Antibody mutations at a charged and hydrophobic surface of ThiS

The binder covers a surface of the bacterial sulfur carrier protein ThiS made of strands, loops, a short helix and the glycine-rich C-terminal tail. Binding is judged throughout from computed structures and interfaces, with no experimental measurement behind any verdict.

Target: MLQILPSALFNNEVVVEIIVNGKKAECGEGKTVCELLSGLCVAPERTVVELRGEILSRELFAETVLCEGDKIEIIRFVGGG

Starting antibody Fv: VH: QVQLVQSGAEVKKPGASVKVSCKASGYTLTDDWVHWVRQAPGQGLEWMGEIFFGDGDTNYNEKFKSRVTMTRDTSTSTVYMELSSLRSEDTAVYYCARAYDPTHYDLWGQGTTVTVSS VL: DIQMTQSPSSLSASVGDRVTITCRASQGIRLILAWYQQKPGKAPKLLIYSAKKLETGVPSRFSGSGSGTDFTFTISSLQPEDIATYYCQQIYGSPVTFGQGTKLEIK

The two are predicted to dock like this:
């Protein structure tokens, strides 16, 4: 298990506040949808994302940056998963 | 130029099995879902199940779960659907369809006619 | 299972007409609905995905709208090559289900 390093404690990362499945969450400024899903251990190929009221195509996950106040719905994949 | 090419038509007796292939041409399947959908003569579309090409994970329609097996061969970029214990009501055109984005099928195979008759 | 009900089951219209087909889901499916065109003897072809997004290469006379349970597919000006059967599809829940189809003819 890695311990938290002193540099991590003094890192003044800029965060934005977003709403994930109706709950407030913080993410680093500039983080993509792909990175958010990775942090949630959710496979993009099994995931449907609704961002700002629109379905986000999977091909756009890696280039779509999350912004302050964004509403994201992470929807289970097709097929009975 | 990108297409899914399916194996040819099959005629089977009740109780037999059929295995239909679906091969990617002009492109290589990797992180794609491949679904199987059938269409009986004059009827609509019926989903049978899906396989994730990356790891071979499958989800089947409960209607077919006891009789269907979906597999893939990474070396040939091919998926297979095998349906056992065939009945006359299994007579249909069987389609494979690709879902890179899980919300829709962006590519369909040409279809494989399977006829089950005595 | 999520049932998809299309209306009408068939229709006949003239070249240039505005054609509307509806699809109702038995429970909410958000925007996760696609529309396919199938010509006789051919595989289905994707026209609209995510309720309203036009697939690449599909003519702009095709459009979709709706969310939740009620969805609409529109051909703004019917062309002779639009003779086909049209299907809606939901992938929101398992099993994946299709509407029963709408057969479109030119009169």
């Amino acid at each position: 298990m890695l311990q938290i390093l002193p540099s991590a404690l003094f890192n003044n990362e800029v965060v934005v506040e977003i709403i994930v499945n109706g709950k407030k969450a913080e993410c680093g400024e500039g983080k993509t949808v792909c990175e958010l899903l990775s942090g949630l251990c959710v496979a993009p190929e099994r995931t449907v994302v609704e961002l700002r009221g629109e379905i986000l195509s999977r091909e756009l996950f890696a280039e779509t940056v999350l912004c302050e106040g964004d509403k994201i719905e992470i929807i289970r994949f097709v097929g009975g998963g | 130029q990108v297409q899914l090419v399916q194996s040819g038509a099959e005629v089977k007796k009740p109780g037999a099995s059929v295995k239909v292939s679906c091969k990617a041409s002009g492109y290589t399947l990797t992180d794609d879902w491949v679904h199987w959908v059938r269409q009986a003569p004059g009827q609509g579309l019926e989903w049978m199940g899906e396989i994730f090409f990356g790891d071979g994970d499958t989800n089947y329609n409960e209607k077919f779960k006891s009789r269907v097996t979906m597999t893939r061969d990474t070396s040939t970029s091919t998926v297979y659907m095998e349906l056992s214990s065939l009945r006359s009501e299994d007579t249909a055109v069987y389609y494979c369809a690709r879902a890179y984005d899980p919300t829709h099928y962006d590519l369909w195979g040409q279809g494989t006619t399977v006829t089950v008759s005595s | 299972d999520i049932q998809m009900t299309q209306s009408p089951s068939s229709l006949s219209a003239s070249v240039g007409d505005r054609v509307t087909i509806t699809c109702r889901a038995s429970q909410g499916i958000r925007l996760i609905l696609a529309w396919y065109q199938q010509k006789p003897g051919k595989a289905p072809k994707l026209l609209i995905y995510s309720a309203k997004k036009l697939e690449t290469g599909v003519p702009s006379r095709f459009s979709g709208s709706g969310s939740g349970t009620d969805f609409t597919f529109t051909i703004s000006s019917l062309q002779p090559e639009d003779i086909a059967t049209y299907y809606c599809q939901q992938i929101y829940g398992s099993p994946v289900t299709f509407g029963q189809g709408t057969k479109l003819e030119i009169k």

Numbering is sequential along each chain. H: and L: mark the binder's heavy and light chains, and unprefixed residues belong to ThiS. Each mutant is built on and compared with the baseline, the best design so far.

The mutant H:D101T with L:R30P scores far below the starting design. H:Asp101 had hydrogen-bonded to the Arg58 backbone, while L:Arg30 formed a salt bridge with Glu50 and lay against Ile75. The mutant cannot be placed reliably, so lost charge and proline's backbone constraint remain only possible causes.

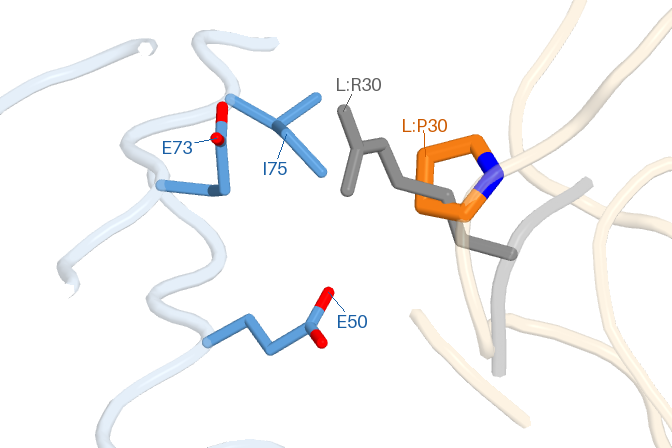
L:R30P near Glu50, Glu73 and Ile75, with the old side chain gray, the new one orange and target residues blue. Here and below, any dashes link polar atoms that lie close in one sampled model; the text follows the consensus of the predictions, so the two can differ.

Combining H:P102H and L:K52H is predicted to strengthen binding, and both enter the baseline. H:Pro102 lay against Glu45, whereas histidine meets Phe77, a plausible aromatic partner. L:His52 replaces a salt bridge to Glu54 with a hydrogen bond, and H:Asp101 gains a hydrogen bond to Ser57.

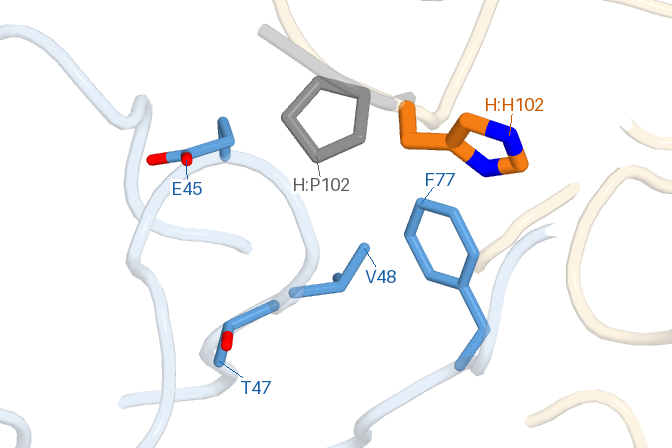
H:P102H with Glu45, Val48 and Phe77.

L:L31F with L:S50A greatly underperforms in silico. L:Ala50 keeps the serine's contact with Ile55, but L:Phe31 leaves Ile55 for Glu50. Trading a hydrophobic partner for a carboxylate may account for the decline.

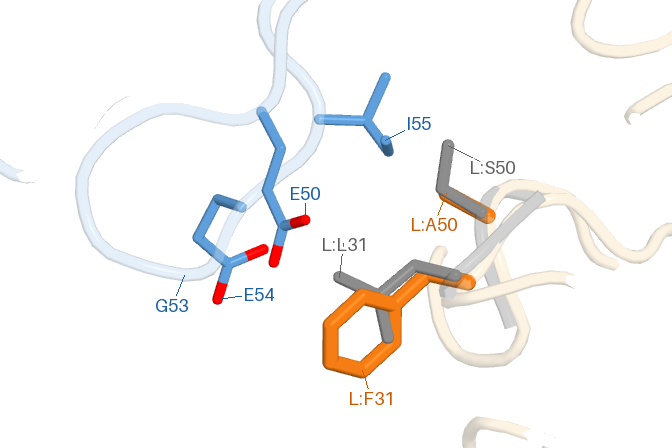
L:L31F and L:S50A with Glu50, Glu54 and Ile55.

Adding H:A99S while reverting H:H102P and L:H52K is predicted to weaken binding. Neither H:Ala99 nor its replacement steadily touches ThiS. The proline still reaches Phe77 and the lysine regains its Glu54 salt bridge, but H:Asp101 loses Ser57, hinting at a subtle shift in the CDR-H3 loop.

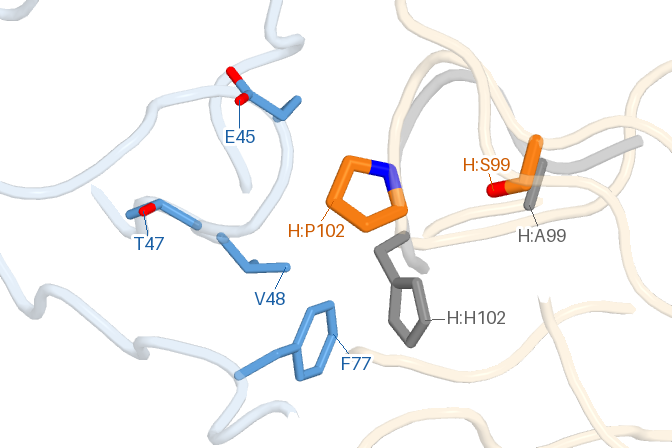
H:H102P and H:A99S with Glu45, Val48 and Phe77.

H:D101Y paired with L:H52K scores well below the baseline. The tyrosine exchanges hydrogen bonds to Ser57 and Arg58 for one to the Thr47 backbone and lies against Thr47, Val48, Arg58 and Phe61. Although the Glu54 salt bridge returns, H:Trp33 loses Glu45 and Arg46, so the bulky ring may displace its neighbours.

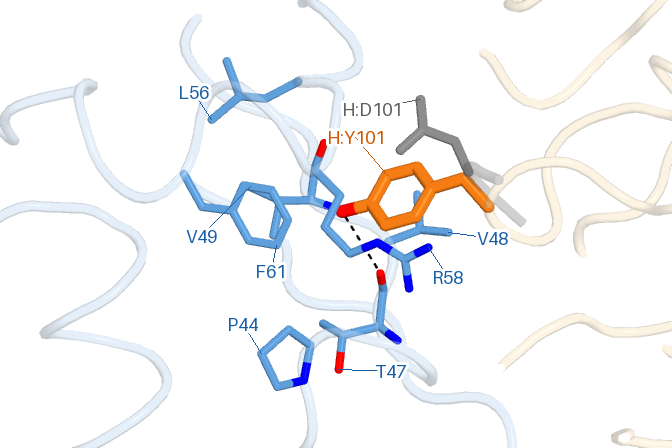
H:D101Y with Thr47, Val48, Arg58 and Phe61.

Together, H:D57E and L:L31Y are predicted to be very harmful. The original residues supplied a salt bridge to Arg46 and hydrophobic contact with Ile55. Both replacements are larger and might fit poorly, but no dependable model of the complex emerges to show this.

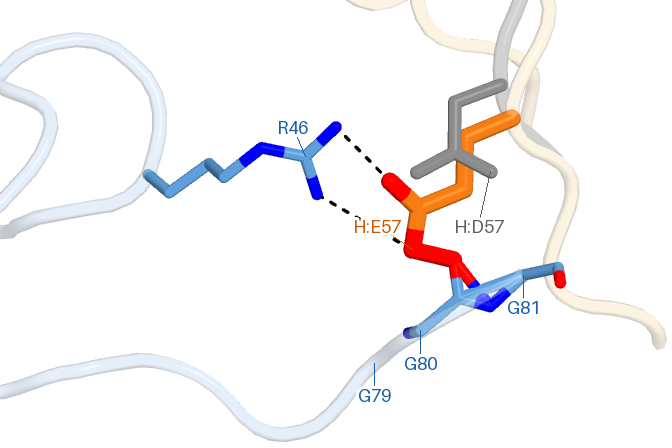
H:D57E with Arg46 and Gly79 to Gly81.

The triple mutant H:D31A, H:T58I and L:L31M underperforms in silico. Backbone hydrogen bonds from H:31 to Arg58 and from H:58 to Gly80 survive, as they need no particular side chain. However, alanine forfeits the Arg58 salt bridge, methionine only grazes Ile55, and H:Asp101 loses Ser57. Any of these could contribute.

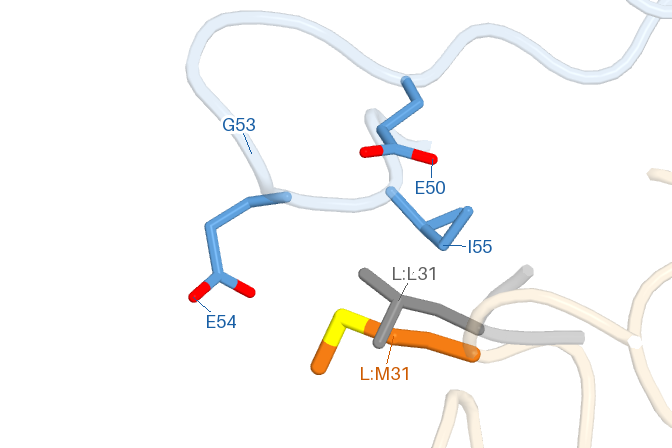
L:L31M with Gly53, Glu54 and Ile55.

With H:F52M and L:Y92W, predicted binding weakens sharply. The new residues keep their respective partners, Glu45 and Ile75, so the cost may be indirect: H:Asp101 loses Ser57, L:Ile32 moves from Val48 to Ile55, and H:Asp31 approaches the like-charged Glu45.

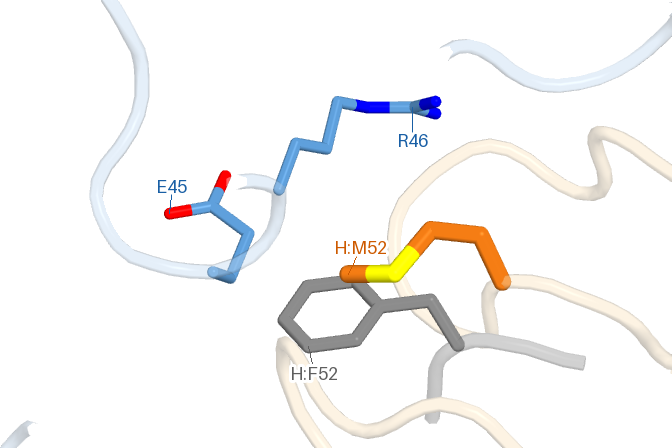
H:F52M with Glu45 and Arg46.

H:N59S with L:H52N is predicted to be harmless but no improvement, and the baseline stays. H:Ser59 merely brushes Gly80 where asparagine rested on Gly79, and L:Asn52 lacks the hydrogen bond to Glu54. Neither original contact appears essential.

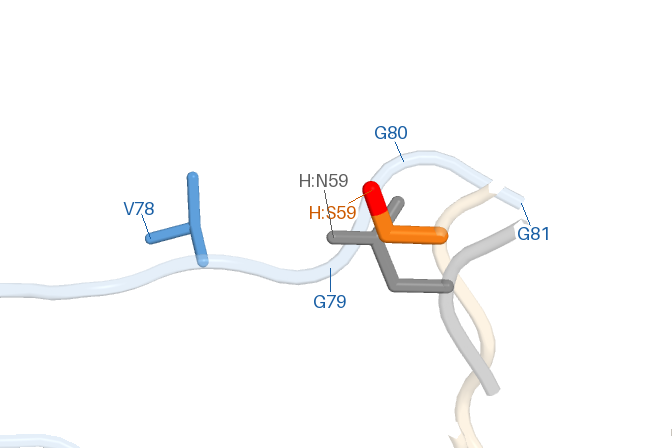
H:N59S with Val78 to Gly81.

The pair H:G54S and L:I91L outperforms the baseline in silico and is carried forward. Neither original residue steadily touched ThiS; the serine does not either, and the leucine only skims Phe77. H:Phe52 gains Arg46 while H:Trp33 loses it and Glu45. These contacts do not explain the gain.

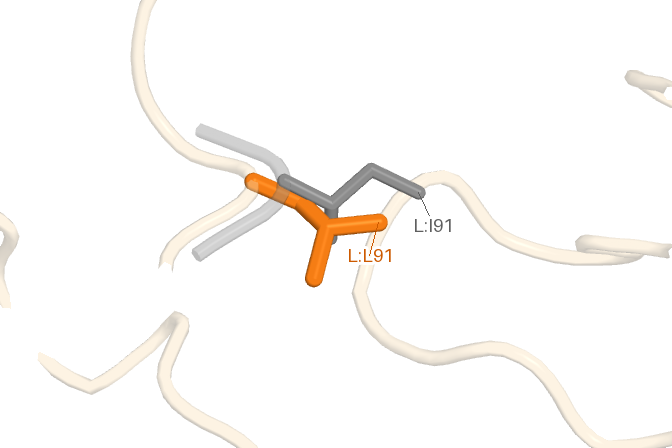
L:I91L, with no target residue near enough to draw.

Introducing H:D57H and L:R30Y is predicted to weaken binding severely. Histidine still lies against Arg46 and tyrosine against Glu73 and Ile75, but the salt bridges to Arg46 and Glu50 vanish, along with a hydrogen bond to the Gly79 backbone. Packing seems a poor substitute for complementary charge.

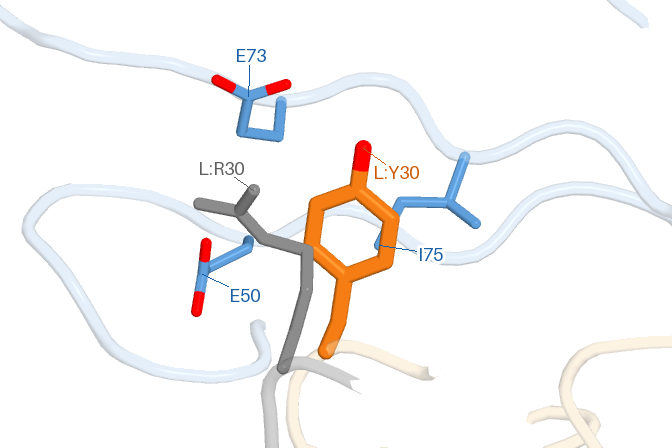
L:R30Y with Glu50, Glu73 and Ile75.

A mutant carrying H:F52L, H:D101G and L:L31G scores below the baseline. Leucine preserves the phenylalanine's contacts with Glu45 and Arg46, making the glycines likelier culprits. L:Gly31 loses close packing against Glu54 and Ile55. H:Asp101 only grazes Ser57 and Arg58 in this baseline, but glycine may loosen its loop, and H:Tyr100 loses a hydrogen bond to Arg58.

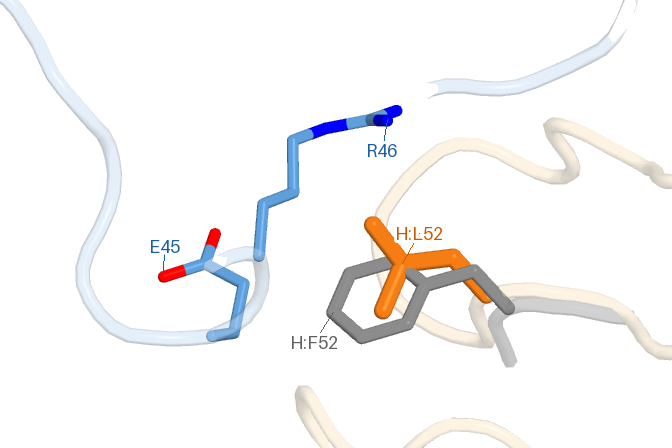
H:F52L with Glu45 and Arg46.

H:D101Y, now with L:L31D, underperforms heavily in silico. No credible binding arrangement is found, leaving the cause uncertain. Aspartate would put negative charge where leucine lay against Glu54 and Ile55, and tyrosine adds bulk near Arg58.

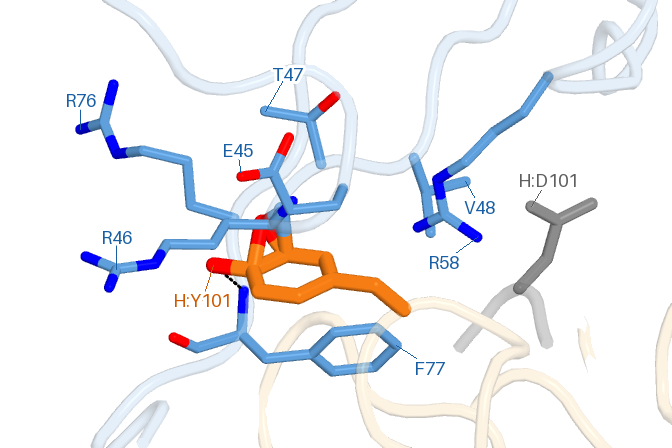
H:D101Y with Thr47, Val48 and Arg58.

Reverting H:H102P and L:H52K, this time without the H:99 change, scores far below the baseline. Proline loses the Phe77 contact, as does H:Trp33, and the restored Glu54 salt bridge does not compensate. The histidine pair is thus favored, and since L:Asn52 was tolerated, H:His102 may matter more.

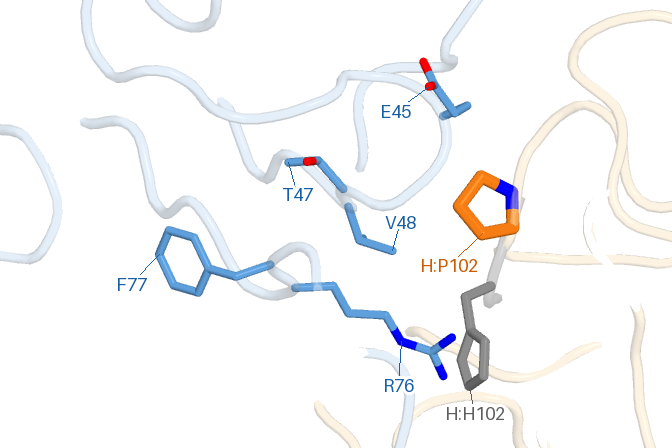
H:H102P with Glu45, Val48 and Phe77.

The combination H:F52L, H:N59D and L:S50N is predicted to be helpful and becomes the baseline. H:Leu52 keeps Glu45 and Arg46, L:Asn50 keeps Ile55, and H:Asp59 gives up hydrogen bonds to the Val78 and Gly80 backbones. The benefit may arise nearby, as H:Trp33 recovers Glu45 and Arg46 and H:Asp31 forms a salt bridge with Arg58. No single mutation can be credited.

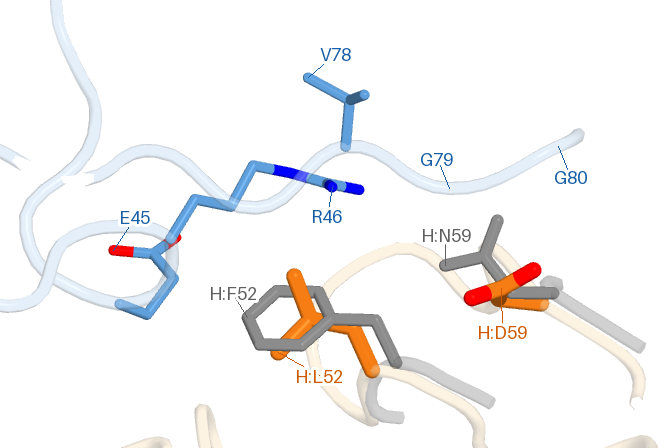
H:F52L and H:N59D with Glu45, Arg46 and Val78 to Gly80.

Predicted binding falls steeply with H:D55P and L:L91N. Proline removes a salt bridge to Arg46, H:Trp33 loses Arg46 and Phe77, and H:Asp57 loses its hydrogen bond to Gly79. L:Asn91 skims Phe77 as leucine did, so disruption around Arg46 is the likelier explanation.

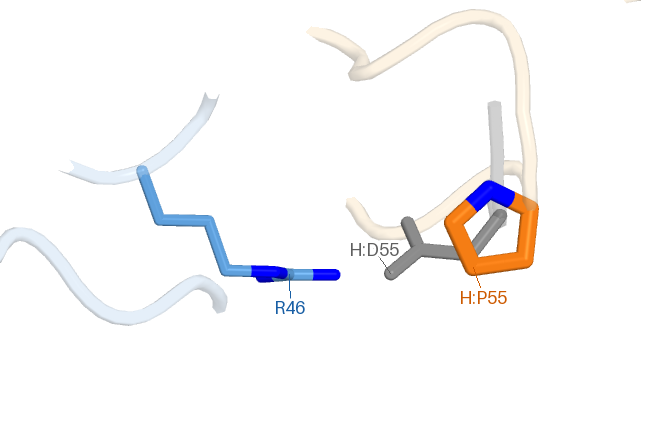
H:D55P with Arg46.

The best design carries H:F52L, H:G54S, H:N59D, H:P102H, L:S50N, L:K52H and L:I91L. It scores far above the start, and its interface is predicted with confidence.

Final design: VH: QVQLVQSGAEVKKPGASVKVSCKASGYTLTDDWVHWVRQAPGQGLEWMGEILFSDGDTDYNEKFKSRVTMTRDTSTSTVYMELSSLRSEDTAVYYCARAYDHTHYDLWGQGTTVTVSS VL: DIQMTQSPSSLSASVGDRVTITCRASQGIRLILAWYQQKPGKAPKLLIYNAHKLETGVPSRFSGSGSGTDFTFTISSLQPEDIATYYCQQLYGSPVTFGQGTKLEIK

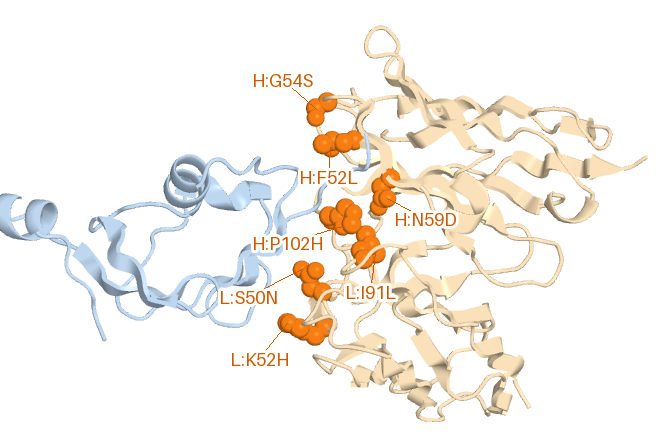
The final complex, with ThiS pale blue, the binder pale orange and side chains differing from the start as orange spheres.

The predictions favor a binder that matches the charges of ThiS while covering its hydrophobic residues. Arg46 is served by the short carboxylates of H:Asp55 and H:Asp57, and Glu50 and Glu73 by the positive L:Arg30. Arg58 and Ser57 take polar contacts from H:Asp31, H:Tyr100 and H:Asp101. Phe77 suits the rings of H:His102 and H:Trp33, Ile55 and Val48 suit the aliphatic L:Leu31 and L:Ile32, and Ile75 meets L:Tyr92. The Glu54 contact and the H:59 side chain appear more forgiving.

The models argue against removing the charges that face Arg46 and Glu50, restoring proline at H:102, or replacing H:Asp101 or L:Leu31, whether with larger or smaller residues. Because every mutant combines several mutations, these preferences for individual positions remain inferences.